Researcher: What surface does this nanobody cover, and how does it sit there at the start? The target is a STAS domain-containing protein from Janibacter.

Target sequence: MTALTPVGGVGATRVRVHVPFDLRHSADLRQGFVTAIREGSELLVDISDSTVVDQVGFATLVGAHARAARAGRRLRFTGADERTTRLLRRAGLVRLLEDAPAPSRLRPSLAV

Starting nanobody: QVQLQESGGGLVQPGGSLRLSCAASGFTSNNAVMSWVRQAPGEGREWVSAIVISGGSTYYADSVKGRFTIARDNVKNTLYLLMDSLKSDDTAVYYCARLDFGGGDGDFYIIWGQGTQVTVSS

Co-folded model of the target and the binder:
Amino acid sequence: MTALTPVGGVGATRVRVHVPFDLRHSADLRQGFVTAIREGSELLVDISDSTVVDQVGFATLVGAHARAARAGRRLRFTGADERTTRLLRRAGLVRLLEDAPAPSRLRPSLAV
Amino acid sequence: QVQLQESGGGLVQPGGSLRLSCAASGFTSNNAVMSWVRQAPGEGREWVSAIVISGGSTYYADSVKGRFTIARDNVKNTLYLLMDSLKSDDTAVYYCARLDFGGGDGDFYIIWGQGTQVTVSS
Repeated sequence: MTALTPVGGVGATRVRVHVPFDLRHSADLRQGFVTAIREGSELLVDISDSTVVDQVGFATLVGAHARAARAGRRLRFTGADERTTRLLRRAGLVRLLEDAPAPSRLRPSLAV
Repeated sequence: QVQLQESGGGLVQPGGSLRLSCAASGFTSNNAVMSWVRQAPGEGREWVSAIVISGGSTYYADSVKGRFTIARDNVKNTLYLLMDSLKSDDTAVYYCARLDFGGGDGDFYIIWGQGTQVTVSS
């Protein structure tokens, strides 16, 4: 099973992640994000079937956002589980989530 | 247990520079993210910058991008924040934090330092 699949076919603005964010899957995740990122549109990454497991997985998730920003795409995550949401909130990165409320002092954007 | 101690804060004029240090003791693994978080008077905490310890990847809040640099000295087990082109808006207590993923069973912990004051006077 590939790490990411488009929702709605090739060139879709939404992709689904099928593997955990961890060391084991990090290379496949990075390659999947390289393939999914396109200039000029938002990319919505559905992680409802996934979770952030370790610090390499965390870096891969955050790095995908930074990569998309460099390519001129807005990338956001939807469907984060409670653990991943708590992790991002504690790290001050809740802005990576699609339905995050207005930024607070503890929710800075990633550097673009 | 890891303990964090910040230093290097002080009073500086606008446009000036400072280097903050965060010394870590009681070290365990490289399975962590370290960060700088600041709190201005009467405000909530604001994330500033982070570094992934194992891979060295760095991240910055938009408000400090291009002006601040996060770095780590692995020999000294010390995290730095190099702050250039300081503005009055940068006045805050700066905290070092470590997000530790533990033994890899899906749990995590956050450890905070005590903070160091940075004041940029106009």

Modeller: It covers a mostly helical patch, hydrophobic at target F58, A59, V62 and L87, and polar at D54, Q55, R83, R86 and R90. All structures and outcomes here are computed, not measured. Numbering is sequential along each chain.

The binder's CDR1 and CDR2 loops meet the target helix carrying Q55. In CDR3, F101 spans target D54, Q55, F58 and L87, while F108 lies against target R86, L87 and R90.

Researcher: What do A32G/I110R do to the binder?

Modeller: They are expected to hurt. In CDR1, A32 only grazes target Q55, and in CDR3, I110 rests on target R90. The mutant has no reliable pose, so repulsion between the arginines and a looser CDR1 are only possibilities.

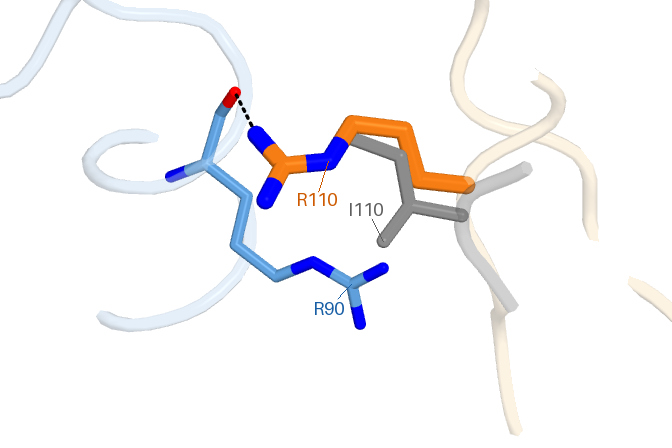
I110R beside target R90, with the old side chain gray, the new one orange and the target blue. In every panel, a dashed line is a polar contact in that particular model; a bond that most other predictions lack is treated as absent in the text.

Researcher: And G106N/D107T, in CDR3?

Modeller: That mutant is predicted to bind more weakly. Originally the G106 backbone hydrogen-bonds to target R83, which D107 brushes. No dependable placement emerges afterward. The loop may need glycine's flexibility, or a negative charge near that arginine.

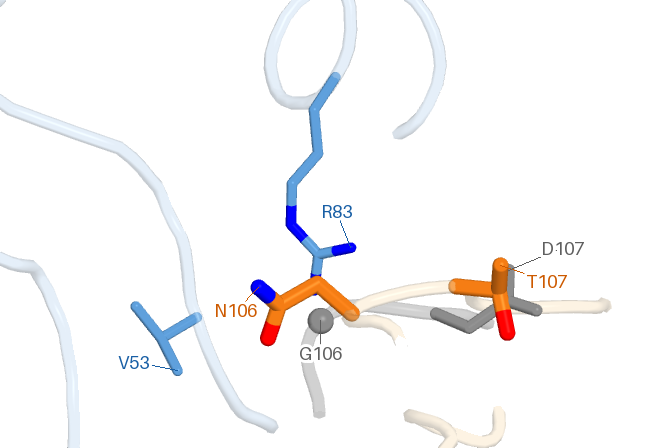
G106N/D107T near target V53 and R83.

Researcher: How about N30D/S54N/I110V, one change in each loop?

Modeller: It is about level by the score, so the starting design remains the current lead. Binder position 54 loses its hydrogen bond to target Q55, while the backbones of binder D30 and A32 gain bonds to it, perhaps an even trade. V110 meets target R90 as isoleucine does.

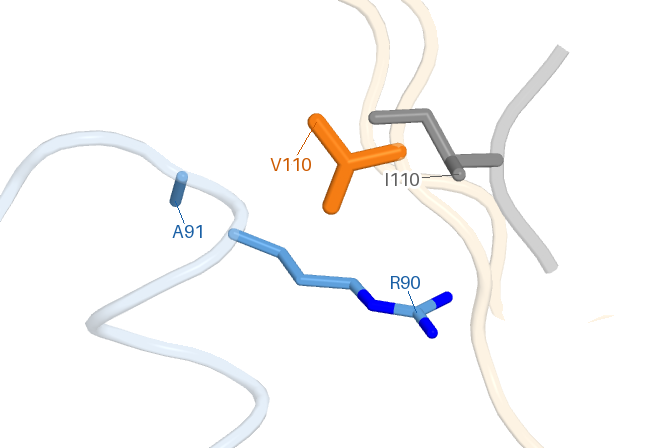
I110V beside target R90 and A91.

Researcher: What happens with Y59D/F101R/F108H?

Modeller: The mutant is inferior by the score. In CDR2, Y59 hydrogen-bonds to the backbone of target A59 and touches V62, and both binder phenylalanines cover target L87. Charged or polar replacements probably suit this greasy surface poorly, though there is no trustworthy pose to inspect.

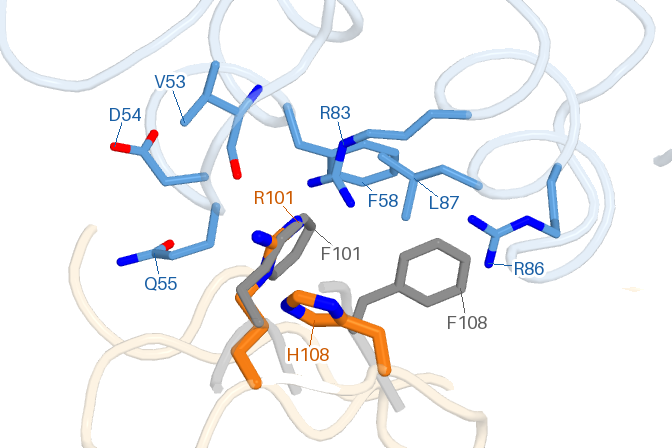
F101R/F108H overlaid on the earlier design's pose, near target Q55, F58, R86 and L87.

Researcher: What about F101L/F108I?

Modeller: Weaker binding is predicted, with no settled pose. These side chains are still hydrophobic, so hydrophobicity alone seems insufficient. At least one broad ring may be needed across target F58, L87 and the nearby arginines.

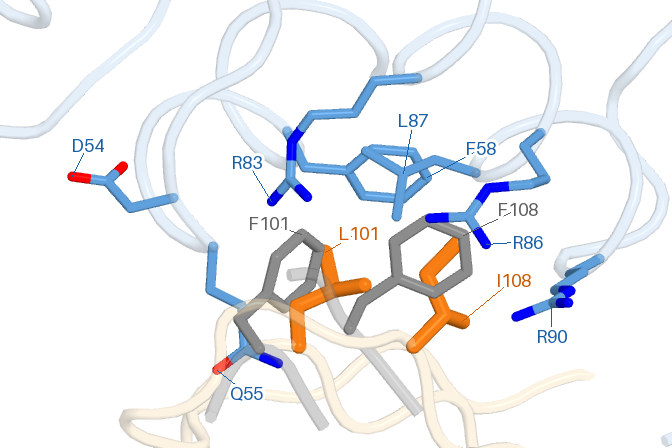
F101L/F108I among target Q55, F58, L87 and R90.

Researcher: And S54G/F108V/I110L?

Modeller: This set is expected to hurt. It removes the hydroxyl that bonds to target Q55, shrinks the side chain over target L87, and reshapes the one against R90. The mutant cannot be placed reliably, and any of these could be responsible.

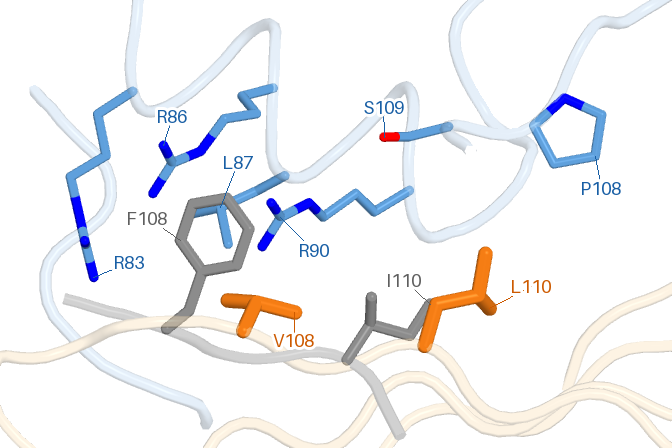
F108V/I110L near target R83, R86, L87 and R90.

Researcher: How does V52L/L99I/I110V fare?

Modeller: It is predicted to bind more tightly and becomes the current lead. In CDR2, the longer L52 reaches target Q55 as well as A59. In CDR3, I99 adds target F58 and A91 to L87, and V110 stays against target R90.

The pose also shifts. The binder's A32 backbone bonds to target Q55, binder D62 meets target A69, and binder K65 approaches the like-charged target R70. A closer hydrophobic fit is plausible, but the changes share the credit.

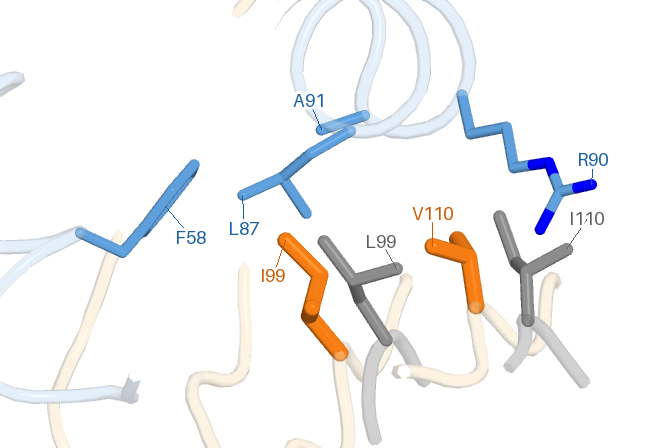
L99I/I110V beside target F58, L87, R90 and A91.

Researcher: What does N31R/Y109N do on that background?

Modeller: It is expected to help greatly, and both changes carry forward. In CDR1, N31 by now only skims target D54 and Q55, whereas R31 lies against Q55. In CDR3, Y109 has no steady contact, and N109 just brushes target R90. The binder's V110 backbone gains a hydrogen bond to R90, while its N30 and A32 backbones lose theirs to Q55.

Arginine may suit the acidic D54 nearby, although no salt bridge appears. These modest differences don't fully explain so large a gain.

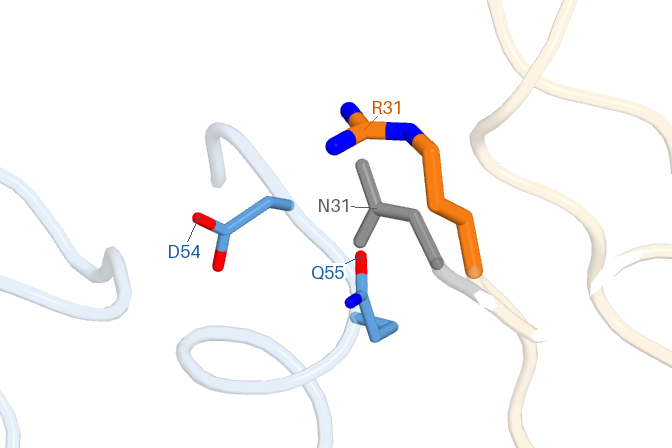
N31R next to target D54 and Q55.

Researcher: What comes of V33L/L52Y/F101R?

Modeller: The prediction is much weaker binding, without a credible pose. All the replaced residues touch target Q55, and binder V33 and F101 also contact target F58. Added bulk may crowd that helix, or arginine may put charge on a hydrophobic spot.

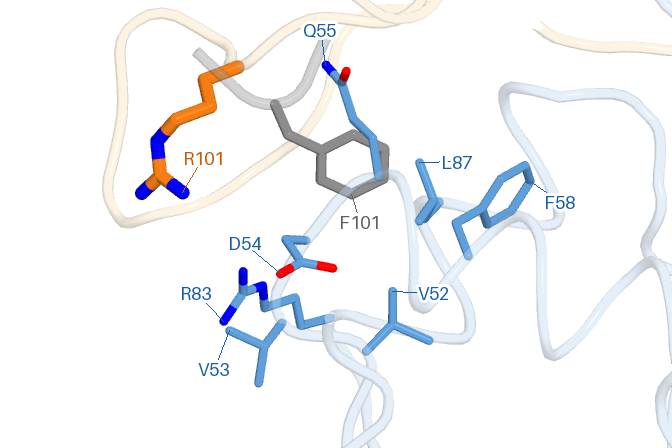
F101R among target D54, Q55, F58 and L87.

Researcher: And L52V/F108Y?

Modeller: By the score, it is far inferior. Binder L52 covers target Q55, V56 and A59, while valine keeps only A59. Y108 gains a hydrogen bond to the backbone of target L87 but leaves R86 and R90, and binder V110 loses its bond to R90. The new bond apparently cannot repay those losses.

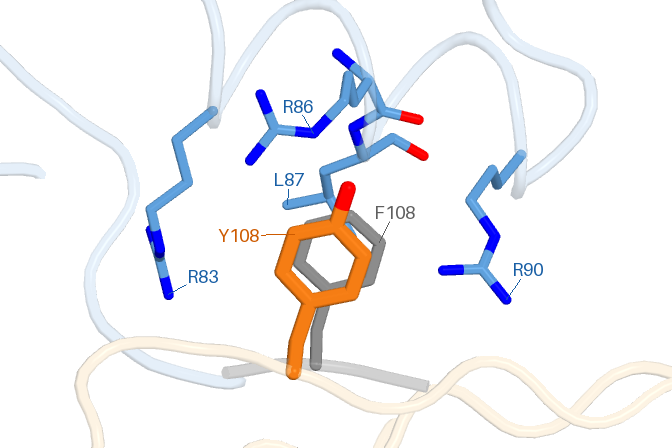
F108Y beside target R83, R86, L87 and R90.

Researcher: How about L52I/I99Y/F108I?

Modeller: These are expected to hurt badly, and no convincing pose emerges. They alter the branching against target Q55, V56 and A59, put a large ring beside F58, and remove the ring over L87. Poor shape matching is a reasonable guess.

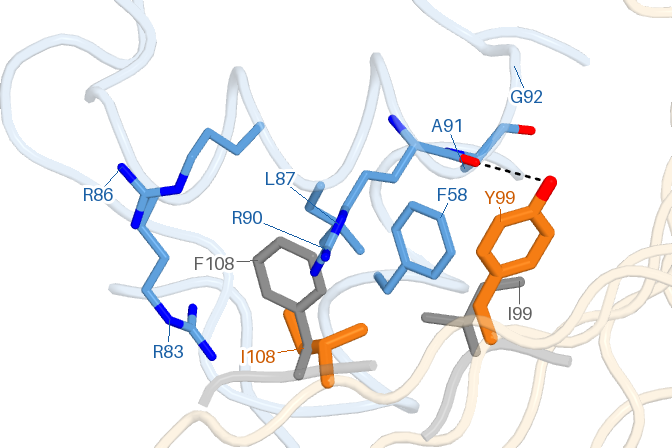
I99Y/F108I near target F58, L87, R90 and A91.

Researcher: What if R31N/L52V restores those starting residues?

Modeller: That mutant is predicted to bind far more weakly. N31 hydrogen-bonds to target Q55 in place of arginine's packing, and binder V52 keeps Q55 but loses target V56 and A59. Binder W112 gains contact with target R90, yet the reach of the longer side chains seems to matter more.

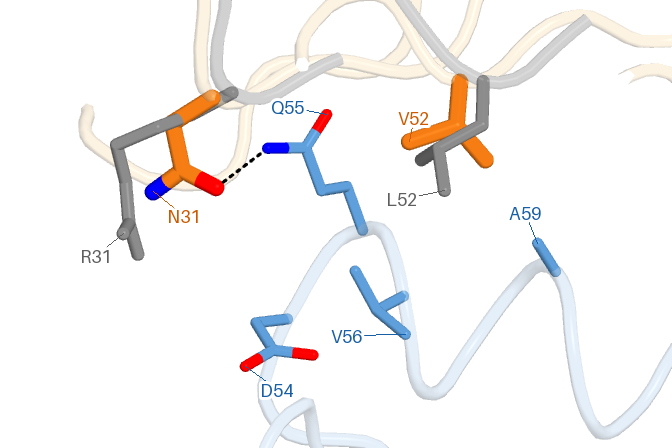
R31N/L52V beside target D54, Q55, V56 and A59.

Researcher: And R31N/I99L?

Modeller: It falls far below the current lead by the score. N31 bonds to the backbone of target Q55, and the binder's N30 backbone also bonds to Q55. L99 touches target F58, L87 and A91, where I99 in this lead touches only F58. However, the binder's framework residues W47 and K65 lose contact with target A66 and R70, respectively. Local gains may come at the expense of overall seating.

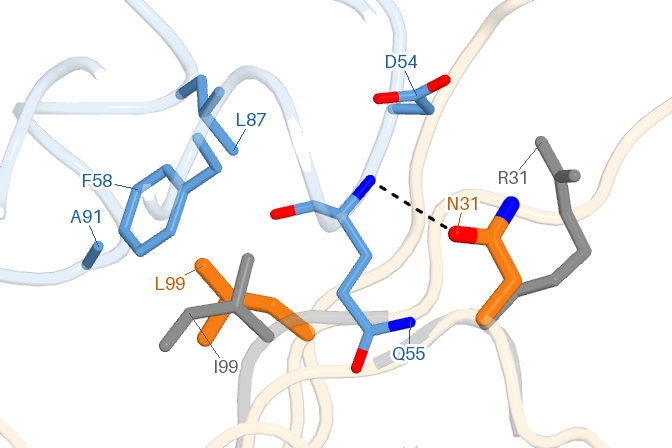
R31N/I99L with target Q55, F58, L87 and A91.

Researcher: What do A32N/V110L do?

Modeller: They are expected to hurt considerably. Binder A32 only grazes target Q55, while V110 both rests on target R90 and bonds to it through the backbone. Either position may lack room for more bulk, but the mutant's pose is too uncertain to tell.

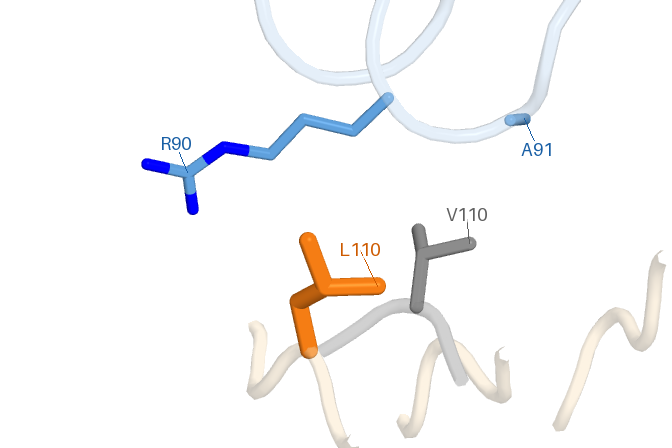
V110L next to target R90 and A91.

Researcher: What about G102S/G103R, in CDR3?

Modeller: This mutant is superior by the score and becomes the current lead. Neither position has steady target contact before or after. Elsewhere, binder W47 gains contact with target H65, and binder Y59 with target V62. Replacing glycines might stiffen the loop, but local contacts don't explain the result.

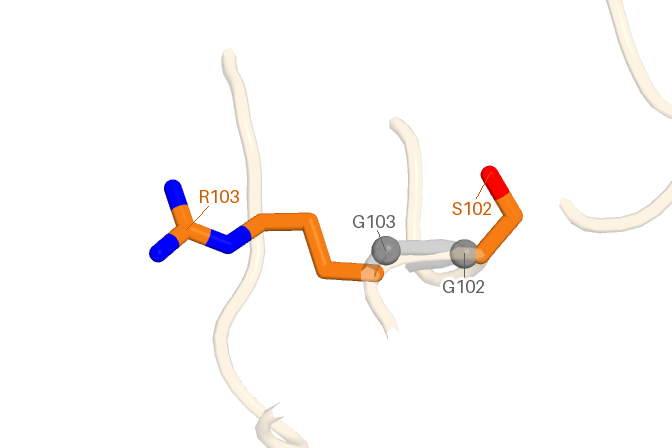
G102S/G103R, with no target residue close enough to draw.

Researcher: How does R31N/L52V/I99L compare with that?

Modeller: It is predicted to bind much more weakly. N31 touches and hydrogen-bonds to target Q55, and L99 adds target L87, but binder V52 retains only target A59. The pose shifts, separating binder W47 from target H65 and A66, and binder F101 from target V53. Those losses appear to outweigh the additions.

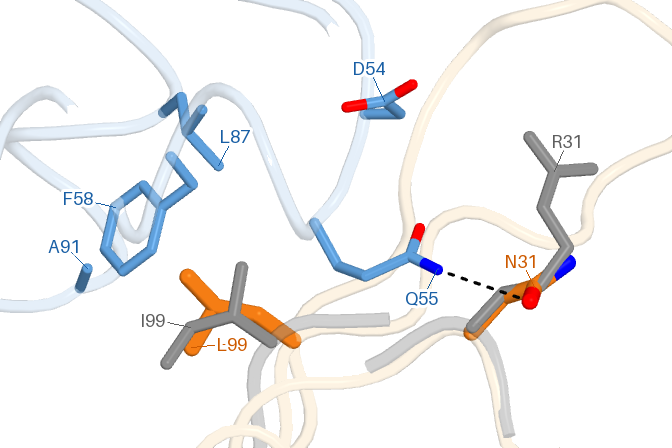
R31N/I99L near target D54, Q55, F58, L87 and A91.

Researcher: And R31S/L52I?

Modeller: The pair is expected to hurt greatly. The short S31 hardly reaches target Q55, and I52 keeps target A59 but loses Q55 and V56, suggesting that branching matters as well as size. Binder W47, F101 and F108 also lose target H65, V53 and R90, respectively.

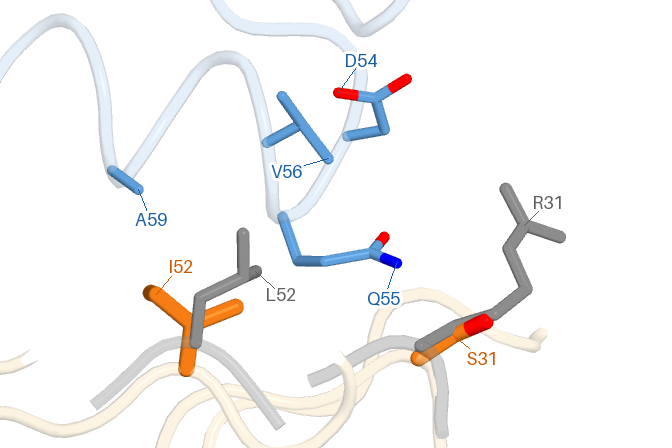
R31S/L52I beside target D54, Q55, V56 and A59.

Researcher: Which design is best overall?

Modeller: The one carrying N31R/V52L/L99I/G102S/G103R/Y109N/I110V. It is far superior to the start by the score, and its interface is predicted with confidence.

Final nanobody: QVQLQESGGGLVQPGGSLRLSCAASGFTSNRAVMSWVRQAPGEGREWVSAILISGGSTYYADSVKGRFTIARDNVKNTLYLLMDSLKSDDTAVYYCARIDFSRGDGDFNVIWGQGTQVTVSS

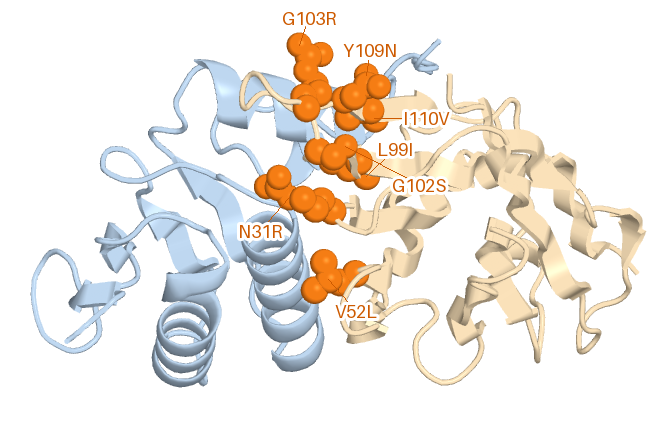
The final complex, with the target pale blue, the binder pale orange and the side chains that differ from the start as orange spheres.

Researcher: So what does this target want from a binder?

Modeller: The predictions favor phenylalanines at binder 101 and 108, covering target F58, L87 and the neighboring arginines. They also favor particular aliphatic shapes: leucine at 52 across target Q55, V56 and A59, isoleucine at 99 against target F58 and A91, and valine at 110 against target R90. A long arginine at binder 31 suits target Q55.

At the rim, the binder's G106 backbone bonds to target R83, and its acidic D107 forms salt bridges with target R83 and R86. Binder W47, Y59 and W112 extend the aromatic coverage, while S102, R103 and N109 accompany gains with little or no direct contact.

The predictions argue against shrinking or charging the phenylalanine positions, shortening 31 or 52, adding bulk at 99 or 110, and trading broad packing for a hydrogen bond. Since every mutant combines changes, each single-position preference remains an inference.